# Designing a minibinder against a Pseudomonas exodeoxyribonuclease

Our target was an exodeoxyribonuclease from Pseudomonas: MLLPSGQNGDEDLNQKFKLMVDFARYLDKQRRKRREYIYCGSLYVAQQKLDIKNWRDSQQSPGFLAPERAWMDEIVGNMGYVDALREVNREGDQYSWWPDNEQAEMLNLGWRFDYQLLTPGLRRFVRSARLPRQPRFSQHAPLIVDYDWTLTI

We started from this minibinder: MEEERFRLRIVMVPLSPSSFQVIAILRGDEGELDGLEVELEREEDEDEENAVVFILIIRDERRGREVRVFVFSNNEFEEIKLKFRPASS

Every structure and binding outcome here was predicted by computation, and none was measured.

## Leu8→Arg and Glu49→Arg

Let's begin with binder Leu8, which lay against target Tyr147, and binder Glu49, which formed a salt bridge with target Lys18. Under these changes, predicted affinity went down. No reliable binding arrangement emerged, perhaps because one arginine brought charge to a hydrophobic contact and the other reversed a favorable pairing.

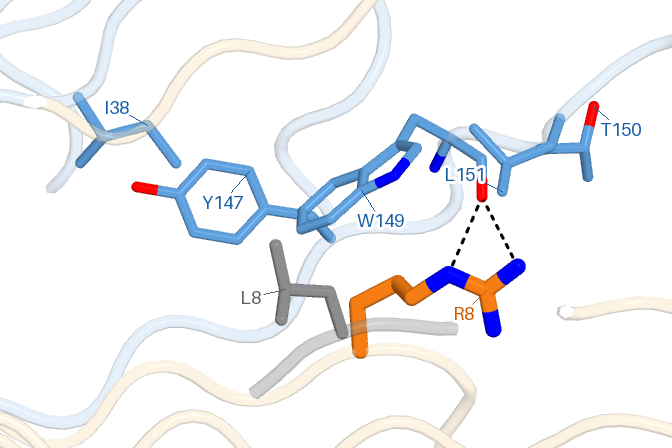
Leu8→Arg near target Tyr147 and Trp149, with the old side chain gray, the new one orange and target residues blue. Only one of the repeated predictions is pictured each time, with dashes for its possible hydrogen bonds; only those that persist from model to model count as bonds in the text.

## Glu32→Ala and Arg63→Leu

Binder Glu32 grazed target Thr152, and binder Arg63 rested against it. Computed binding showed no change from the incumbent, our best design so far. Ala32 made no lasting contact and Leu63 only brushed target Trp149 and Thr150, suggesting that this edge contributed little.

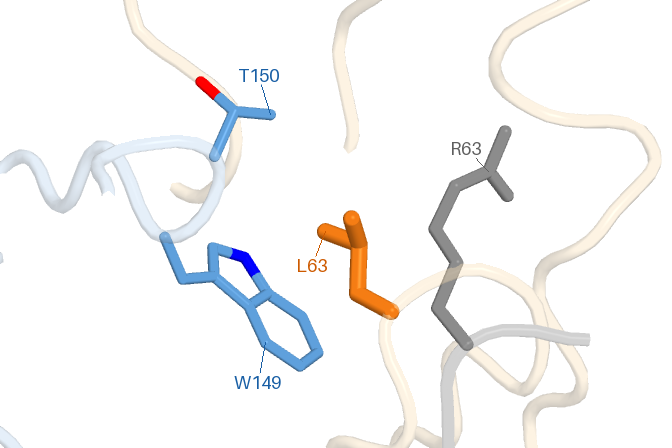
Arg63→Leu near target Trp149 and Thr150, with the old binder overlaid on the new pose.

## Ile10→Val and Asn74→Thr

Binder Ile10 touched target Gln116 and Tyr147 and paired backbones with Val145, while binder Asn74 met target Leu2. Applied to the incumbent, these changes were predicted to be binding-neutral. Thr74 loosened its contact, but Val10 kept all of isoleucine's, so the missing methyl group was probably dispensable.

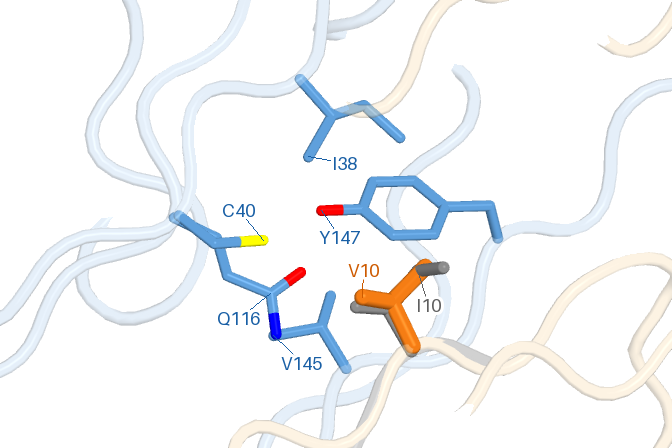
Ile10→Val beside target Gln116, Val145 and Tyr147.

## Val11→Glu and Val53→Glu

Binder Val11 sat against target Ile144, and binder Val53 had no regular partner. The prediction was that these changes might make the binder more potent, and we kept both. Glu11 still touched Ile144 and Glu53 stayed unengaged. Binder Phe72 gained packing against target Cys40 and Leu43, but the glutamates' own contacts did not explain the gain.

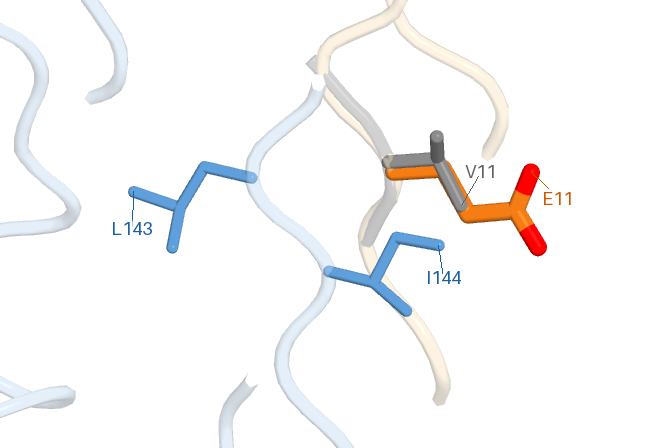
Val11→Glu beside target Leu143 and Ile144.

## Asp60→Glu and Val71→Phe

In the new incumbent, binder Asp60 touched target Leu151, and binder Val71 skimmed target Cys40. The design bearing these changes underperformed the incumbent in the prediction. Neither new residue held a contact, and the binder shifted on the target, possibly because the larger side chains fitted poorly.

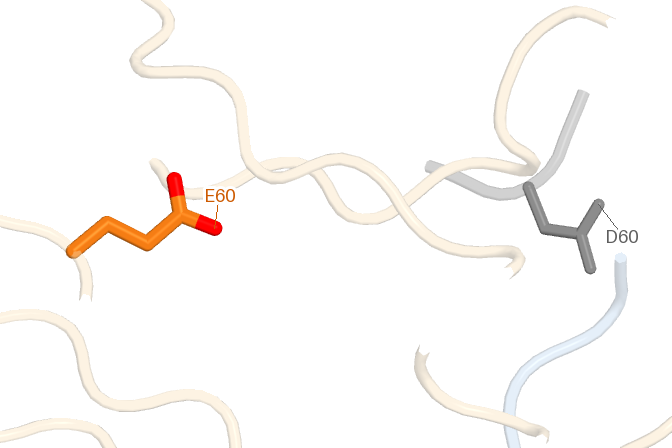
Asp60→Glu, with the old binder overlaid on the new pose and no target residue near enough to draw.

## Phe6→Met and Asp60→Arg

Here binder Asp60, next to target Leu151, changed along with binder Phe6, which leaned on target Asp146. Modelled affinity fell. The binder moved again: Met6 made a backbone hydrogen bond to target Trp149, while Arg60 found no partner. Two setbacks involving longer residues hinted that position 60 preferred a short one, though neither isolated it.

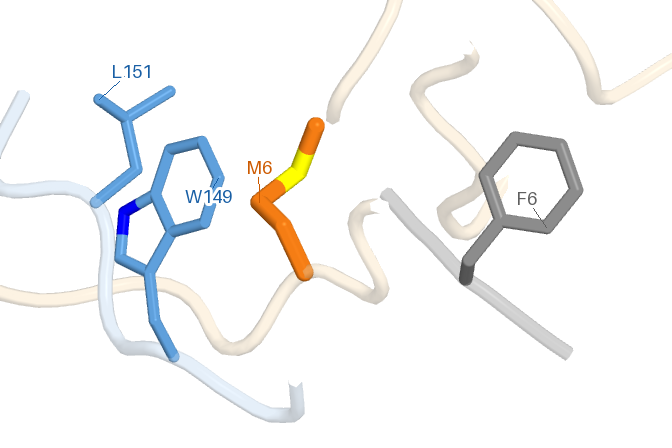
Phe6→Met near target Trp149 and Leu151, with the old binder overlaid on the new pose.

## Glu3→Ala and Arg9→Asn

Binder Glu3 had no stable contact, whereas binder Arg9 lay along target Ile144 and formed a salt bridge with Asp146. This design was a predicted regression from the incumbent. Ala3 grazed target Leu151, and Asn9 hydrogen-bonded to target Asp146 and the Val145 backbone. Those bonds apparently could not replace arginine's charge and long packing surface.

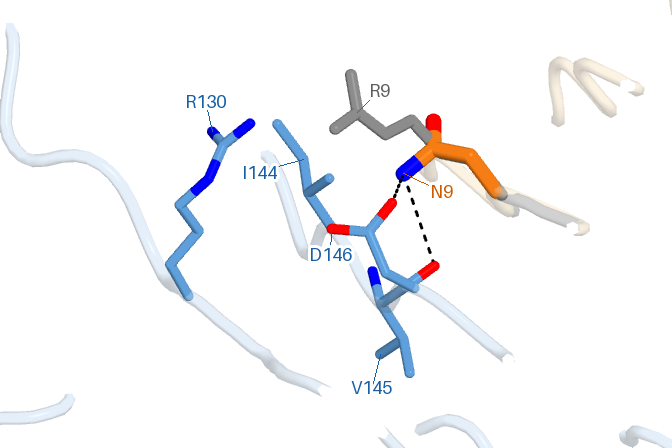
Arg9→Asn beside target Arg130, Ile144, Val145 and Asp146.

## Leu8→Lys and Glu66→Lys

We returned to binder Leu8, against target Tyr147, together with binder Glu66, the salt-bridge partner of target Arg35. In the model, these changes strongly disfavored binding. No trustworthy complex formed. Notice the echo of our first design: a charge at position 8 and a reversed salt bridge, either of which could have been responsible.

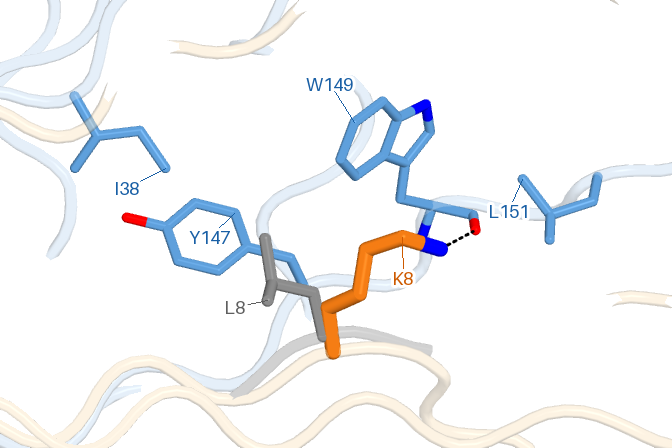
Leu8→Lys near target Ile38, Tyr147, Trp149 and Leu151.

## Phe70→Val and Asn74→Glu

Binder Phe70 touched target Tyr39 and paired backbones with Ile38 and Cys40, while binder Asn74 now hydrogen-bonded to target Tyr44. These changes were expected to make the binder more potent, and both went forward. Glu74 lost its contact, but Val70 kept the backbone bonds and touched both target Tyr37 and Tyr39. Valine favors strands and may have fitted this pairing better.

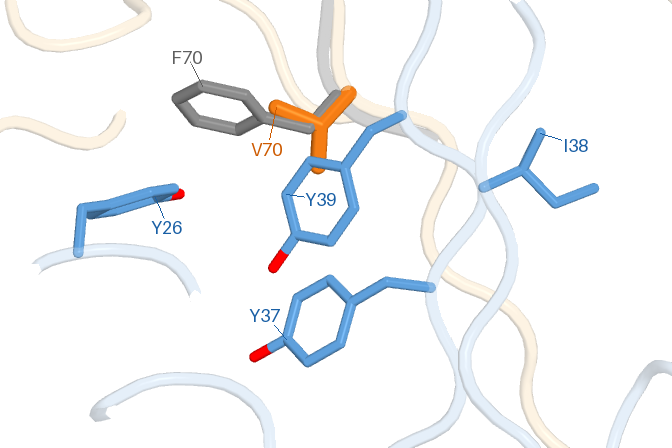
Phe70→Val beside target Tyr26, Tyr37, Ile38 and Tyr39.

## Val13→Ile and Arg68→Tyr

Binder Val13 had no consistent partner, and binder Arg68 lay against target Tyr37 and the like-charged Arg35. The modelled design performed like the incumbent. Ile13 reached target Pro142, and Tyr68 kept arginine's packing without the repulsion. Both looked chemically sensible, yet the contacts did not reveal why no gain followed.

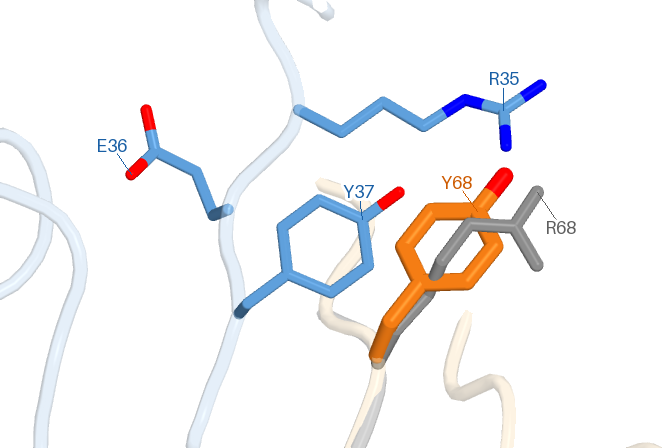
Arg68→Tyr beside target Arg35, Glu36 and Tyr37.

## Glu4→Met and Arg9→Gly

Binder Glu4 was unengaged, and binder Arg9 still held target Ile144 and Asp146. Under these changes, predicted affinity dropped. Met4 brushed target Thr150, while Gly9 lost both the packing and the salt bridge. As with asparagine, that loss was the likely cost, and glycine may also have loosened the strand.

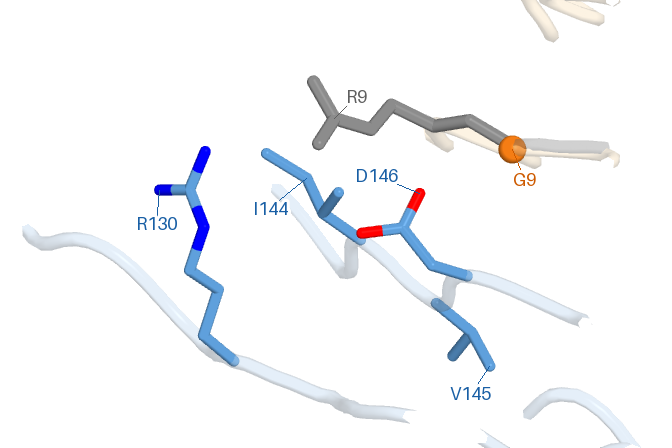
Arg9→Gly beside target Arg130, Ile144, Val145 and Asp146.

## Leu8→Val and Phe72→Tyr

Binder Leu8 lay against target Tyr147, and binder Phe72 nestled among target Phe23, Tyr39, Cys40, Gly41 and Leu43. Computed binding was a step back from the incumbent. Val8 kept its backbone bond but packed against target Trp149 instead, and Tyr72 touched only target Met1. Valine may have been too short, or the added hydroxyl unwelcome in that hydrophobic patch.

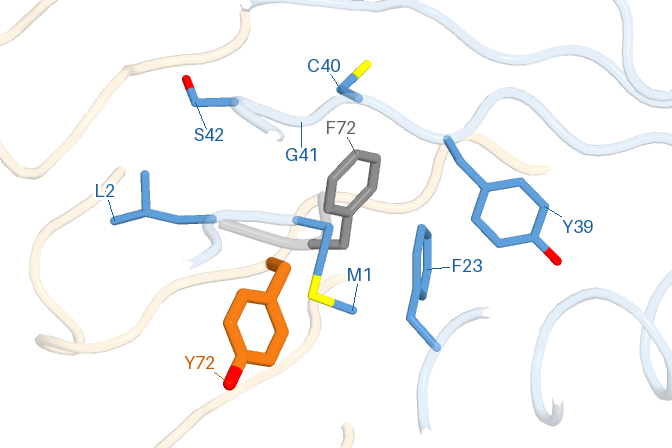
Phe72→Tyr near target Met1, Phe23, Tyr39 and Cys40.

## Glu48→Ile and Asn50→Gly

Now to a binder loop, where Glu48 just reached target Asp22 and Asn50 touched target Met1. Applied to the incumbent, these changes favored predicted binding, and we carried both forward. Gly50 gave up its contact, while Ile48 settled against target Asp22, Phe23 and Tyr26. Trading an acid near an acid for hydrophobic packing plausibly helped, and glycine may have eased the turn.

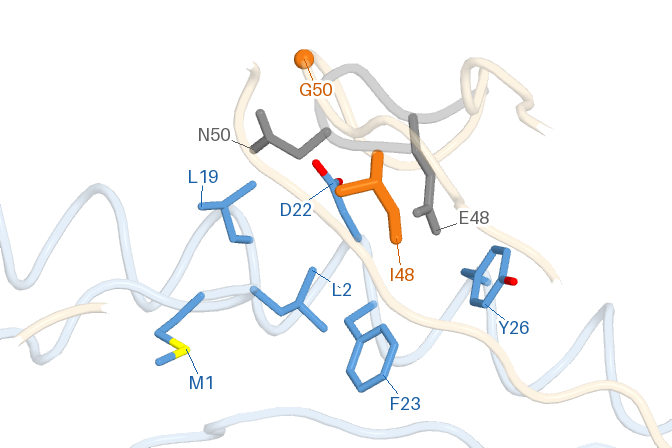
Glu48→Ile and Asn50→Gly near target Met1, Asp22, Phe23 and Tyr26.

## Glu11→Gln and Phe72→Lys

Binder Glu11 touched target Ile144, and binder Phe72 now rested on target Leu2, Phe23 and Tyr26. The prediction was that these changes might leave the binder less potent. Gln11 kept its contact, and Lys72 still met both rings, but binder Ile48 lost target Tyr26. A flexible, charged chain probably suited this aromatic patch poorly, though removing the charge at position 11 could also have mattered.

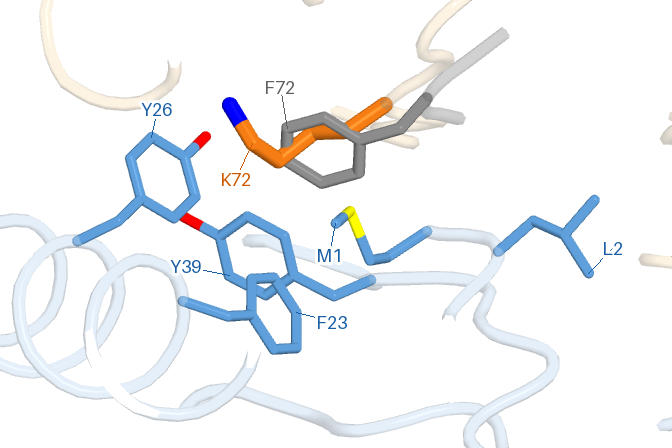
Phe72→Lys near target Met1, Phe23 and Tyr26.

## Phe6→Leu and Asp47→Asn

Binder Phe6 leaned on target Asp146, while binder Asp47 touched target Tyr26 and formed a salt bridge with Lys29. The design bearing these changes was predicted to match the incumbent. Asn47 kept only Tyr26, and Leu6 gained packing and a backbone bond with target Trp149. Perhaps the effects cancelled, or neither mattered much.

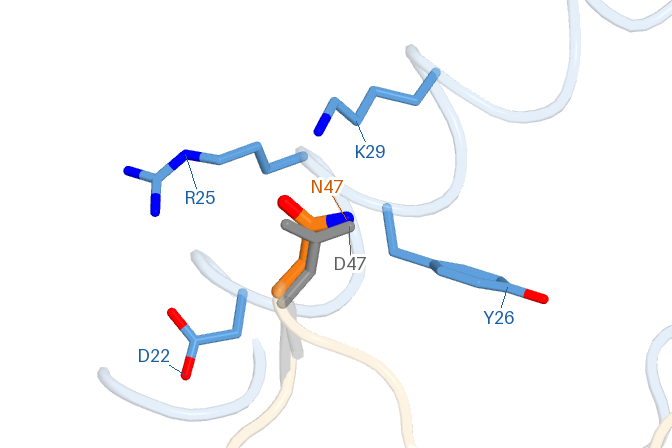
Asp47→Asn near target Tyr26 and Lys29.

## Met12→Ala and Arg68→Tyr

Binder Met12 reached target Cys40, Gly41, Tyr115, Gln116 and Leu143, while binder Arg68 still faced target Arg35 and Tyr37. Predicted affinity went up, and this design became the incumbent. Ala12 kept only Cys40 and the backbone bond to Leu143, but binder Val13 now met target His140 and Pro142, and binder Pro14 hydrogen-bonded to target Ser138. Tyr68 packed as in its earlier, neutral outing, which pointed tentatively to alanine letting the strand settle.

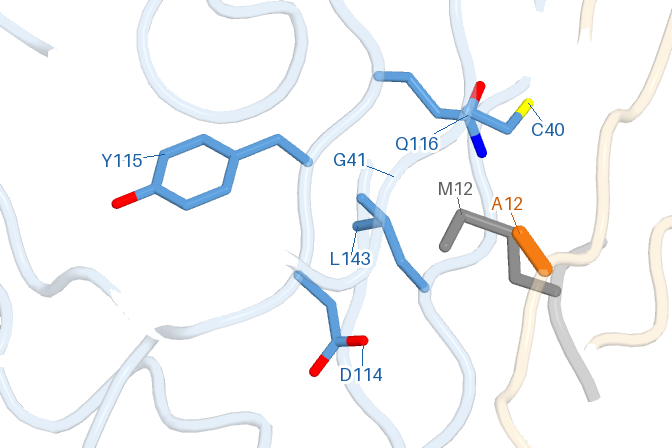
Met12→Ala among target Cys40, Gly41, Tyr115, Gln116 and Leu143.

## Ala12→Val and Phe20→Tyr

Binder Ala12 and Phe20 both touched target Cys40, with Phe20 also covering target Gly41. This design was a computed regression from the incumbent. Val12 kept alanine's contacts, but Tyr20 left for target Met1, and binder Val22 lost Cys40. The site may have had little room for extra bulk or a hydroxyl.

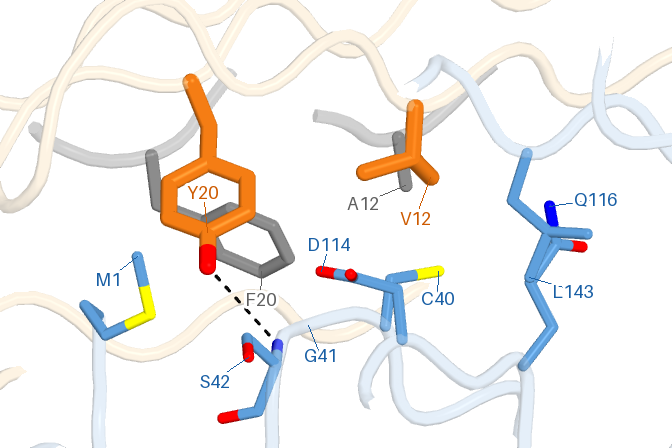
Ala12→Val and Phe20→Tyr near target Met1, Cys40, Gly41 and Leu143.

## Phe72→Trp and Glu74→Asn

Binder Phe72 lay against target Met1, Phe23 and Tyr26, and binder Glu74 now touched target Leu19 and the like-charged Asp22. These changes were binding-neutral in the prediction, so the incumbent stayed. Trp72 kept the packing and added Asp22, while Asn74 replaced repulsion with a hydrogen bond. A larger ring seemed tolerated, but the extra contacts brought no evident benefit.

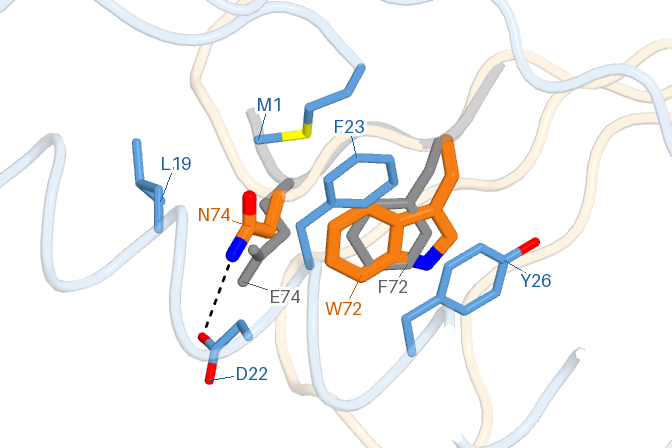
Phe72→Trp and Glu74→Asn near target Met1, Leu19, Asp22, Phe23 and Tyr26.

## What this target wants

Our best design carried Val11→Glu, Met12→Ala, Glu48→Ile, Asn50→Gly, Val53→Glu, Arg68→Tyr, Phe70→Val and Asn74→Glu. It was predicted to bind far better than the start, with a confidently modelled interface.

Here is its sequence: MEEERFRLRIEAVPLSPSSFQVIAILRGDEGELDGLEVELEREEDEDIEGAVEFILIIRDERRGREVYVVVFSENEFEEIKLKFRPASS

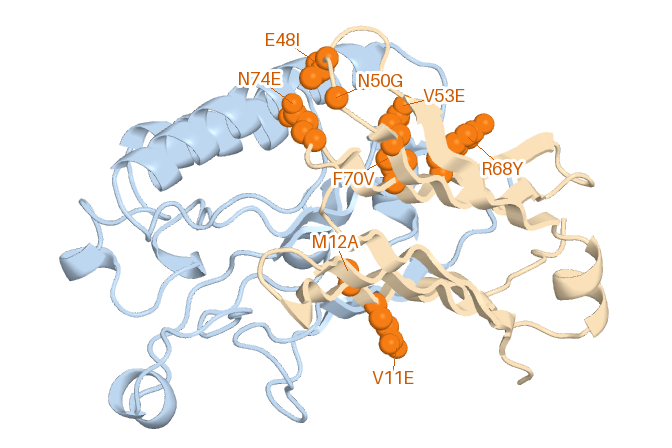
The whole final complex, with the target pale blue, the binder pale orange and side chains that differ from the start as orange spheres.

So what did the predictions favor? Two binder strands carried the interface through backbone pairing: positions 8, 10 and 12 with target Tyr147, Val145 and Leu143, and positions 68 and 70 with target Glu36, Ile38 and Cys40.

Along those binder strands, the predictions favored leucine at 8, arginine at 9 facing target Asp146, isoleucine or valine at 10, a small alanine at 12 and a compact valine at 70. They favored phenylalanine at binder position 20 over target Cys40 and Gly41. Against the target helix bearing Phe23 and Tyr26, they favored isoleucine at binder position 48 and phenylalanine or tryptophan at 72. The binder's Glu53 eventually hydrogen-bonded to that same Tyr26.

They disfavored binder designs with charge at 8 or 72, short residues at 9, longer ones at 60, tyrosine at 20 or 72, or reversed salt bridges. Because the changes came in pairs, these preferences remain inferences, best supported where several designs agreed.